Engineer: The target is a SnoaL-like domain protein from Vibrio: MTTYRNFVRTLYNAVDAKDTQALAELLHPDVSFVFSNSDPVKGIDSVLAINAQFFTTIHSMSHSFYGIYEDGDDLMCDGQVSYIRLDGTPHKANFATVLRLQDGLIREYRIYADLSGL

The starting nanobody is: QVQLVESGGALVQPGGSLRLSCAASGRAISSLNTRWYRQAPGKEREWVAYIYARSGRTLYEDSVKGRFTISRDDARNTVYLQMNSLKPEDTAVYYCAARDFPGLDYTPYWGQGTQVTVSS

Modelled complex:
């Protein structure tokens, strides 16, 4: 088992648990976050805030992976996320995530998913 | 509410050393991501050093790496910045900041600042 696979799984364990403090441990202070076509959100405080806001909109989520990949400081993964909405109904989406690390922390955090049906 | 009080700022000669202190109250420092910022006259506030709550990992801005050390004393509820080999360009007001994780308001708590002046 490789260090980059463990990093990606640690990230999504934090996200699935809605654990913003665990998420913060993985973020560089100057992190840039992009969800699909959204404008970038910059800085660890702003990135934690927007993710915490998203967490309040769903009951639960669980990520599973088709693959986890690495090339230098770039980490990538794709898979499926299963949500339970606040009304208890389910929703699934495919996702891909590209991470660039600096000093072992996420400096760039790009997520590609279509959550328009969520 | 978290309160942060910095101390230890002084006038020093180039090559000198200082230790800044940031005493926290209201919350345990071990539960907060804590950092030092500095602001030189006419410049924007910039981060200097960061210490992560859970891991205790430290991170430094490139211009201070190898010269400054951030540390945390949980028993005294205090974060320190040890500054060695000081240069005139380190002259600034140094601020301690910390953030709490409950709720949706992730705005950091700031101290009042402490002045560091490096000149001959």
């Amino acid at each position: 088992m490789t260090t980059y696979r463990n990093f990606v799984r640690t990230l999504y364990n934090a996200v699935d648990a809605k654990d913003t403090q665990a998420l913060a441990e993985l973020l560089h202070p100057d992190v840039s976050f992009v969800f699909s076509n959204s404008d970038p959100v910059k800085g660890i405080d702003s990135v934690l805030a927007i993710n915490a806001q998203f967490f309040t909109t769903i009951h639960s989520m669980s990520h599973s992976f088709y693959g986890i990949y690495e090339d230098g400081d770039d980490l990538m993964c794709d898979g499926q996320v299963s949500y339970i909405r606040l009304d208890g109904t389910p929703h699934k989406a495919n996702f891909a995530t590209v991470l660039r690390l600096q000093d072992g922390l996420i400096r760039e955090y790009r997520i590609y998913a279509d959550l328009s049906g969520l | 509410q978290v309160q942060l009080v910095e101390s230890g700022g002084a006038l020093v000669q180039p090559g000198g050393s200082l230790r800044l202190s940031c005493a926290a109250s209201g919350r345990a420092i071990s539960s907060l991501n804590t950092r030092w910022y500095r602001q030189a006259p006419g410049k924007e506030r910039e981060w200097v050093a960061y210490i992560y709550a859970r891991s205790g990992r430290t991170l430094y801005e490139d211009s201070v790496k190898g010269r400054f050390t951030i540390s945390r004393d949980d028993a005294r509820n205090t974060v320190y910045l040890q500054m060695n080999s000081l240069k005139p360009e380190d002259t600034a007001v140094y601020y301690c900041a910390a953030r709490d994780f409950p709720g949706l308001d992730y705005t950091p708590y700031w101290g009042q600042g402490t002045q560091v002046t490096v000149s001959s």

Analyst: Every structure and binding outcome here is a computed prediction, not a measurement.

Engineer: With each chain numbered sequentially, the first mutant is Y52N/L104M. In CDR2, Tyr52 packs against target Ala24, Glu25 and Leu105 and hydrogen-bonds to the backbone of Leu27. In CDR3, Leu104 rests on target Ala52 and Thr56. How does it fare?

Analyst: It comes out far behind the start in the prediction, so the start remains the incumbent. No reliable pose emerges. Losing the well-connected tyrosine is a plausible cause, but the two mutations cannot be separated.

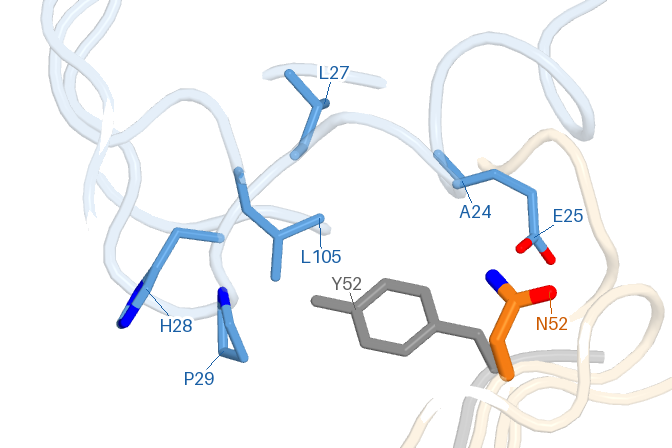
Y52N laid onto the earlier pose, with the old side chain gray, the new one orange, and target residues including Ala24, Glu25, Leu27 and Leu105 blue. Here and below, any dashes link polar atoms that lie close in one sampled model; the text counts only contacts that most of the models share.

Engineer: What about R35N/F101V? Arg35 in CDR1 forms a salt bridge with target Asp45, and Phe101 in CDR3 covers the target's helical Thr20, Gln21 and Ala24.

Analyst: The prediction puts it far behind, without a dependable pose. Asparagine lacks the charge and valine covers less surface, so either could be responsible.

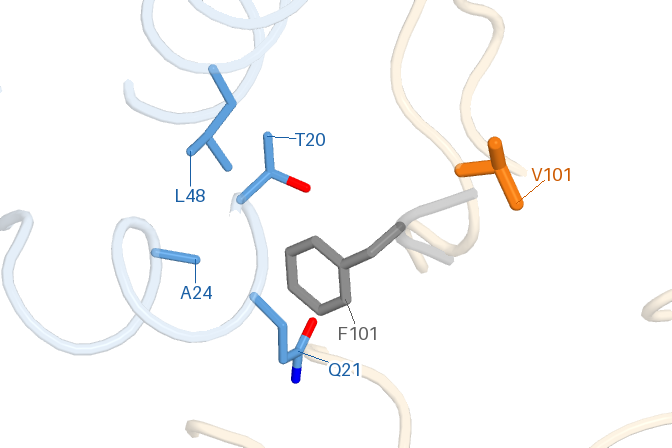
F101V beside target Thr20, Gln21, Ala24 and Leu48.

Engineer: S55K/F101V pairs that valine with a mutation at CDR2's Ser55, whose side chain and backbone both hydrogen-bond to target Glu25. What happens?

Analyst: This also comes out far behind, and its placement is uncertain. The shared valine is a suspect, though losing the serine's short hydrogen bond could matter too.

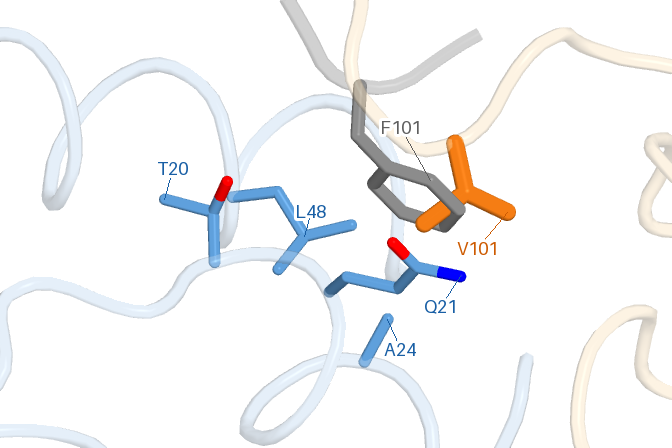
The F101V mutation of this pair, with target Thr20, Gln21, Ala24 and Leu48.

Engineer: And R57G? Arg57 in CDR2 lies against target Leu105.

Analyst: It falls behind in the prediction. No trustworthy pose shows why, but glycine presumably gives up the packing from arginine's long carbon chain and may loosen the loop.

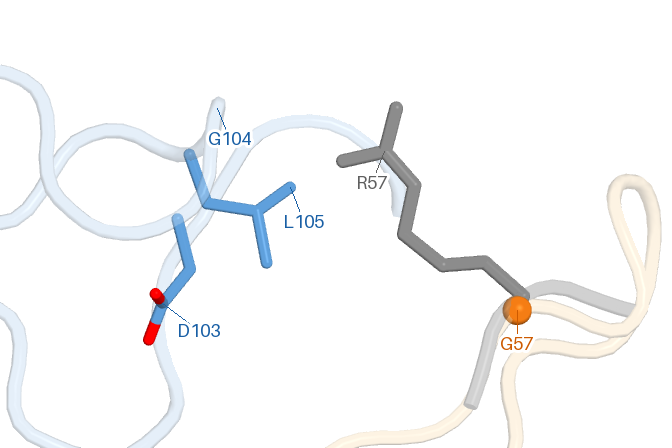
R57G near target Asp103, Gly104 and Leu105.

Engineer: R57S/Y106W changes that arginine along with CDR3's Tyr106, which hydrogen-bonds to target Thr20 and packs against Thr20, Ala49 and Ala52. Where does it land?

Analyst: Far behind the incumbent, with no settled pose. Serine may be too short to reach target Leu105, and tryptophan may be too bulky beside the helices.

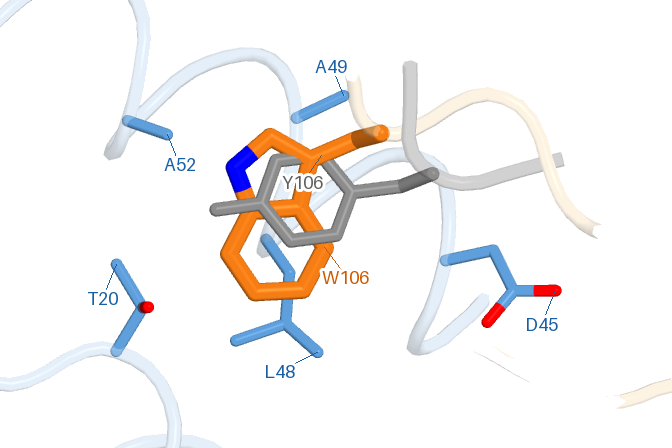
Y106W with target Thr20, Leu48, Ala49 and Ala52.

Engineer: F101T/Y106V replaces both CDR3 rings that touch target Thr20 with small, branched side chains. What is predicted?

Analyst: The pair comes out behind. Its contacts cannot be read with confidence, and this mutant alone cannot say which mutation is costly.

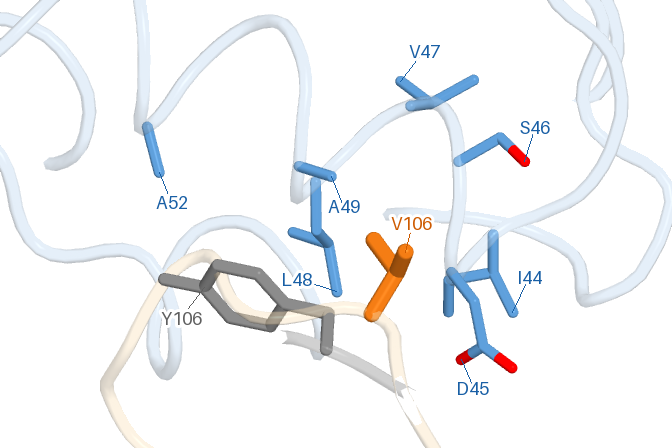
Y106V laid onto the earlier pose, near target Asp45, Leu48, Ala49 and Ala52.

Engineer: What does F101T do alone, replacing the ring over target Thr20, Gln21 and Ala24?

Analyst: It too lands behind in the prediction, so it could account for the previous result. The pose is unresolved, but this patch probably prefers a larger, less polar side chain than threonine.

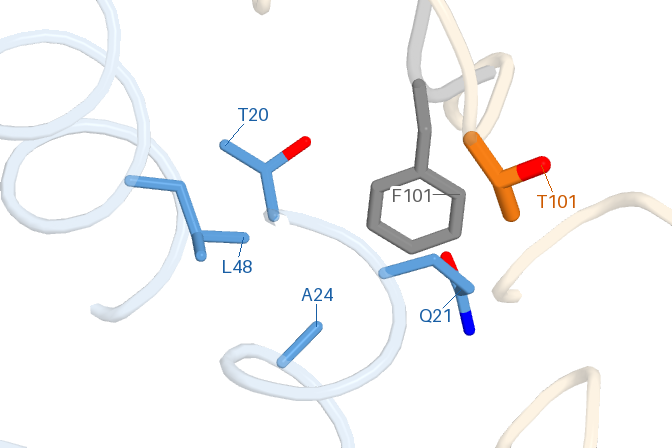
F101T facing target Thr20, Gln21, Ala24 and Leu48.

Engineer: How about S31N? Ser31 in CDR1 only grazes target Gln21.

Analyst: The prediction has it about level, and the incumbent stays. Asparagine makes no lasting contact, and there seems to be little to lose at this edge.

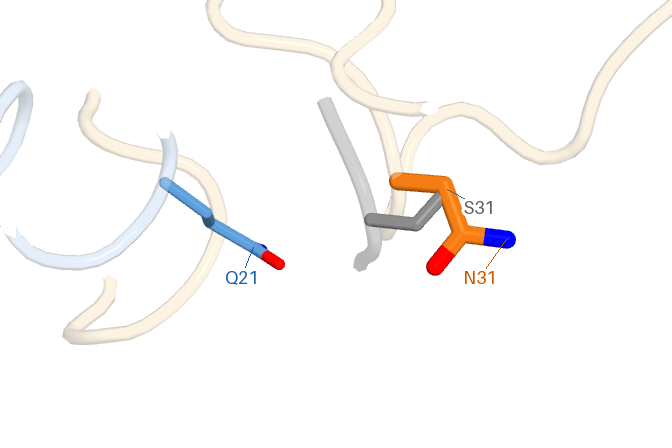
S31N next to target Gln21.

Engineer: Now take Y106V alone, replacing the tyrosine that bonds to target Thr20 and leans on Ala49 and Ala52.

Analyst: It comes out far ahead in the prediction and becomes the incumbent. Valine loses the hydrogen bond but still packs against all three residues and adds target Leu48. The binder's Leu104 also gains contacts with target Lys18 and Phe55. A compact hydrophobic group likely lets the loop settle better against the helices, a benefit hidden when F101T accompanies it.

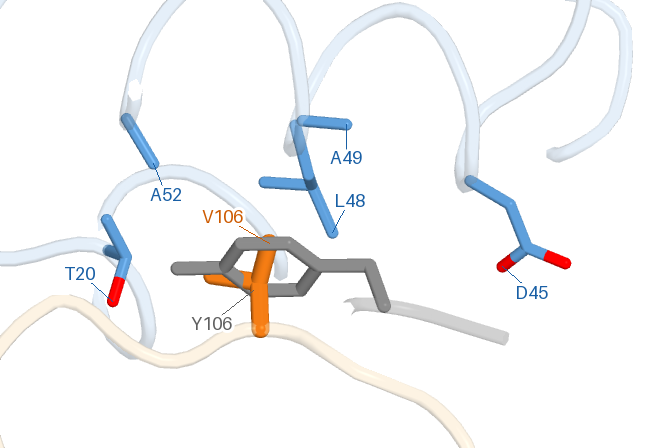
Y106V among target Thr20, Leu48, Ala49 and Ala52.

Engineer: With Val106 in place, F101Y adds a hydroxyl to the ring on target Thr20, Gln21 and Ala24. How does that compare?

Analyst: It drops far behind in the prediction. Tyrosine keeps those contacts and adds target Leu48, while binder Leu104 loses target Lys18. That hardly explains so large a drop, though partly burying an unpaired hydroxyl might.

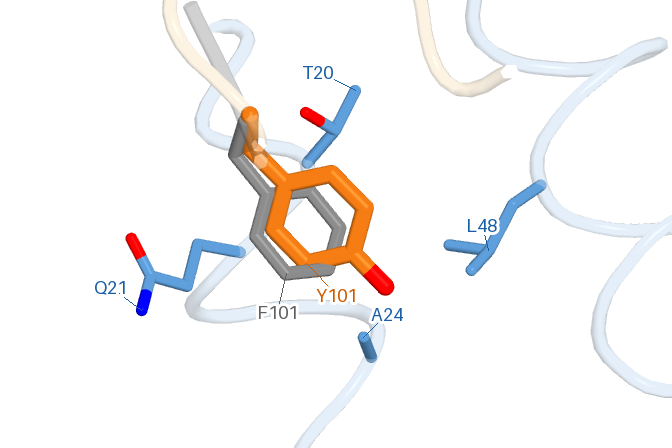
F101Y against target Thr20, Gln21, Ala24 and Leu48.

Engineer: Next is R99L in CDR3. In the incumbent, Arg99 makes a salt bridge with target Asp45 and touches Leu48.

Analyst: This one comes out ahead, so the incumbent now carries R99L/Y106V. Leucine packs against target Asp45, and the backbone of binder Ser31 gains a hydrogen bond to target Gln21. Meanwhile, binder Arg54 loses its bond to that glutamine, Leu104 leaves target Phe55, and Val106 leaves target Ala49. The contacts do not clearly explain the gain. Perhaps binder Arg35 already satisfies the aspartate, making a second arginine unnecessary.

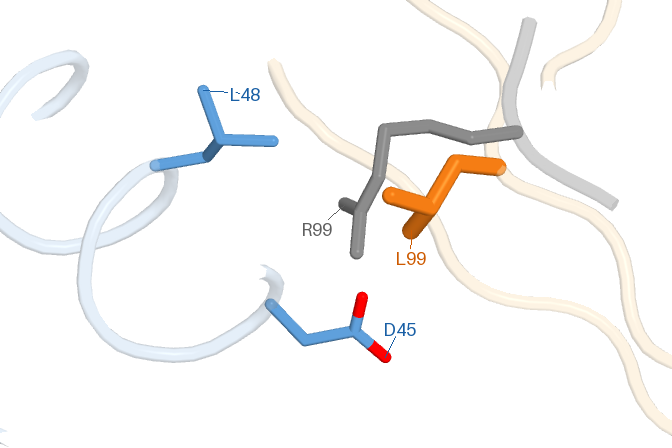
R99L with target Asp45 and Leu48.

Engineer: What of S31F/S55E? Ser31 now has that backbone bond to target Gln21, and Ser55 holds target Glu25 through backbone and side chain.

Analyst: The prediction leaves it far behind. Phe31 merely brushes the glutamine, and Glu55 has no stable contact. Replacing a hydrogen-bond donor with an acid beside target Glu25 is the likelier problem, though neither mutation is isolated.

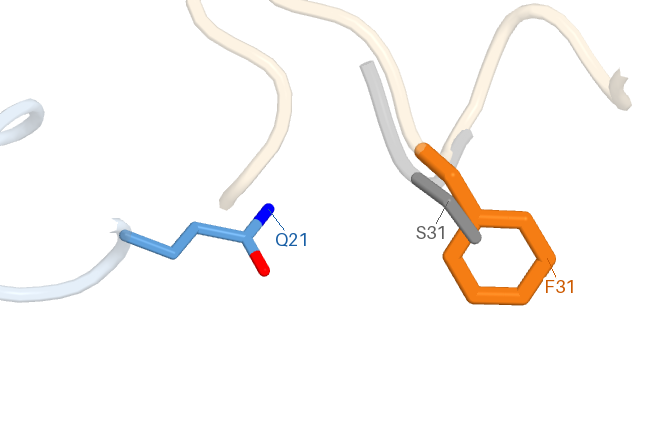
S31F beside target Gln21.

Engineer: And F101S, where the ring still covers target Thr20, Gln21 and Ala24?

Analyst: It comes out behind. Serine hydrogen-bonds to target Thr20, and binder Leu104 and Val106 regain target Phe55 and Ala49, respectively. Those gains apparently do not repay the lost nonpolar packing, which agrees with the threonine result.

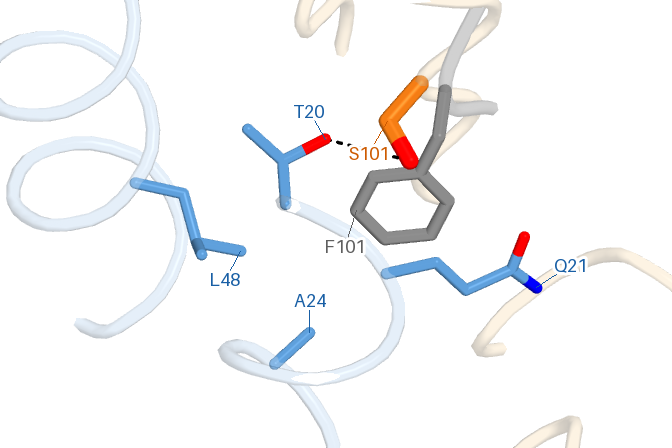
F101S near target Thr20, Gln21, Ala24 and Leu48.

Engineer: F101L/P108L changes the same phenylalanine together with CDR3's Pro108, which scarcely reaches target Asp45. What follows?

Analyst: The pair moves ahead in the prediction, and both mutations join the incumbent. Leu101 packs against target Gln21 and Leu48, and Leu108 against target Asp45. Target Thr20 loses its contact with binder Val106 but gains a hydrogen bond with the backbone of binder Gly103. Binder Leu104 and Val106 also recover target Phe55 and Ala49. The leucines may seat the loop better while keeping it hydrophobic, but neither earns the credit alone.

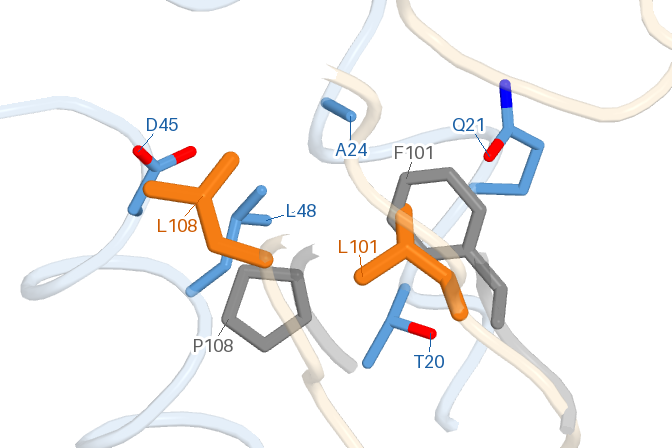
F101L/P108L with target Thr20, Gln21, Ala24, Asp45 and Leu48.

Engineer: How does V106W do? Val106 currently sits on target Leu48 and Ala49.

Analyst: It falls far behind in the prediction. Tryptophan keeps only the alanine contact. Binder Ala53 and Gly103 lose their backbone bonds to target Glu25 and Thr20, and binder Leu104 loses target Phe55. The large ring probably pushes its neighbors away, consistent with valine's advantage over tyrosine.

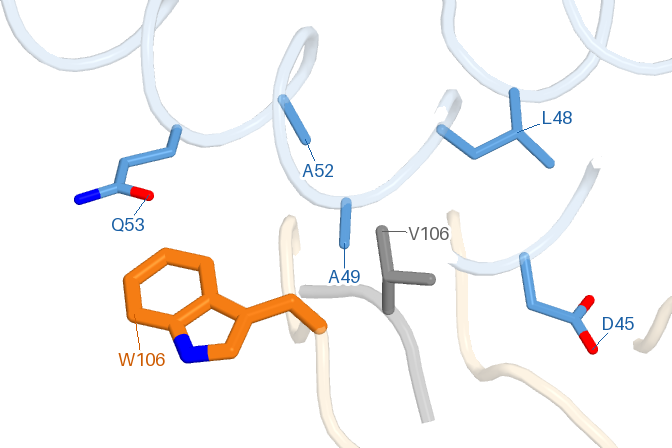
V106W alongside target Asp45, Leu48, Ala49, Ala52 and Gln53.

Engineer: Consider N33D/S55T. Asn33 in CDR1 hydrogen-bonds to target Gln21, and Ser55 to target Glu25.

Analyst: That mutant comes out behind. Thr55 preserves the serine's bonds, but Asp33 loses the glutamine and puts a negative charge near target Glu25. Binder Leu99 also slips off target Asp45. Repulsion is the likeliest reading, although the threonine may contribute.

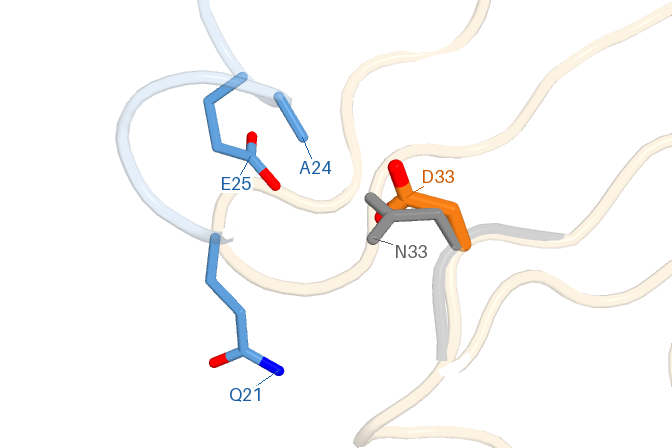
N33D near target Gln21, Ala24 and Glu25.

Engineer: What about S31K/N33S? In this incumbent, Ser31 only skims target Gln21, while Asn33 bonds to it.

Analyst: Here the prediction is far behind the incumbent. Neither new residue holds a steady contact, and the pose shifts. Binder Ala53 loses its backbone bond to target Glu25, and binder Leu59 leaves target His28. Serine may be too short to replace the asparagine, but the lysine could share the blame.

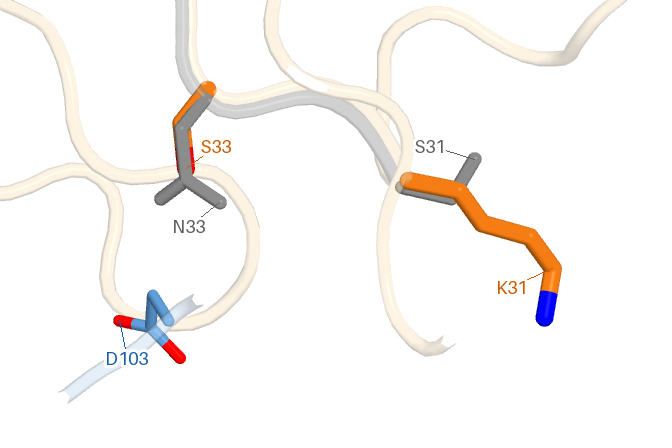
S31K/N33S with target Asp103, the old binder laid onto the new pose.

Engineer: And L104D? Leu104 now packs against the target's helical Phe55 and Thr56.

Analyst: It comes out far behind. The pose shifts, leaving aspartate in faint contact with target Thr2 and Thr3. Binder Leu59 loses target His28, and binder Gly103 loses its bond to target Thr20. A charged group probably cannot pay the cost of shedding water against the largely nonpolar patch that leucine covers.

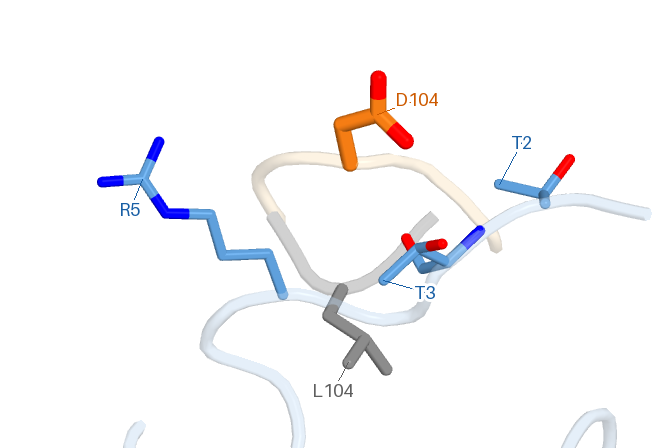
L104D with target Thr2, Thr3 and Arg5, the old binder laid onto the new pose.

Engineer: Y50E/Y52F alters two CDR2 tyrosines. Tyr50 lies on target Pro29 and Ile44, while Tyr52 covers target Ala24 and Glu25 and bonds to the backbone of Leu27. What is the result?

Analyst: The prediction places it far behind, with no credible pose. Glutamate would bring charge to a nonpolar spot, and phenylalanine lacks the hydroxyl for the backbone bond. Either or both may matter.

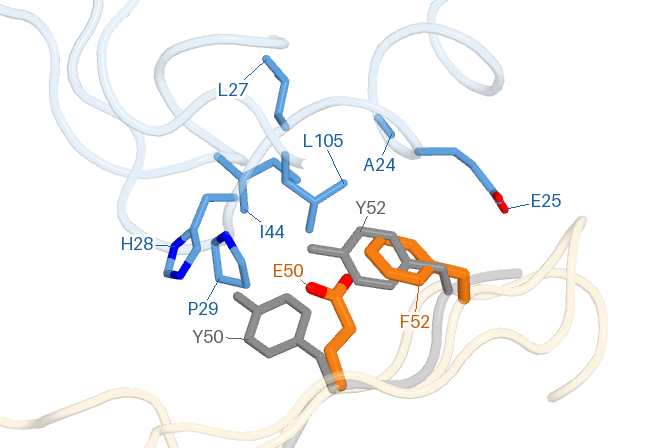
Y50E/Y52F among target Ala24, Glu25, Leu27, Pro29 and Ile44.

Engineer: Which design is best overall?

Analyst: The incumbent carrying R99L/F101L/Y106V/P108L, all in CDR3. It comes out far ahead of the start in the prediction, with a confidently modelled interface. Its sequence is: QVQLVESGGALVQPGGSLRLSCAASGRAISSLNTRWYRQAPGKEREWVAYIYARSGRTLYEDSVKGRFTISRDDARNTVYLQMNSLKPEDTAVYYCAALDLPGLDVTLYWGQGTQVTVSS

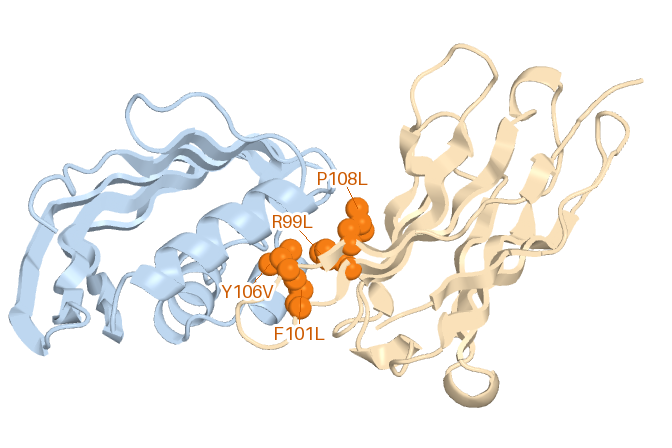
The whole final complex, with the target pale blue, the binder pale orange, and side chains that differ from the start as orange spheres.

Engineer: So what does this target want from a binder?

Analyst: The predictions favor an aliphatic CDR3 against the target's helices. Compact Val106 on target Leu48 and Ala49 has the strongest support, and leucine is preferred over arginine at binder position 99. Leu101 and Leu108 are favored as a pair, while Leu104 covers target Phe55 and Thr56.

Around that patch, the favored design keeps specific polar partners: Arg35 for target Asp45, Arg54 for target Asp19, neutral Asn33 for target Gln21, and Ser55 with the neighboring CDR2 backbone for target Glu25. Binder Trp47, Tyr50 and Tyr52 supply aromatic packing along the target's stretch from Ala24 to Asp30, and binder Arg57 and Leu59 cover target Leu105. Most of these roles rest on modelled contacts or paired mutations, so they are less certain.

The predictions disfavor large rings at binder position 106, small polar residues or tyrosine at 101, aspartate at 104 and glycine at 57. More tentatively, they favor keeping both CDR2 tyrosines and avoiding acids at binder positions 33 and 55, beside the target's Glu25.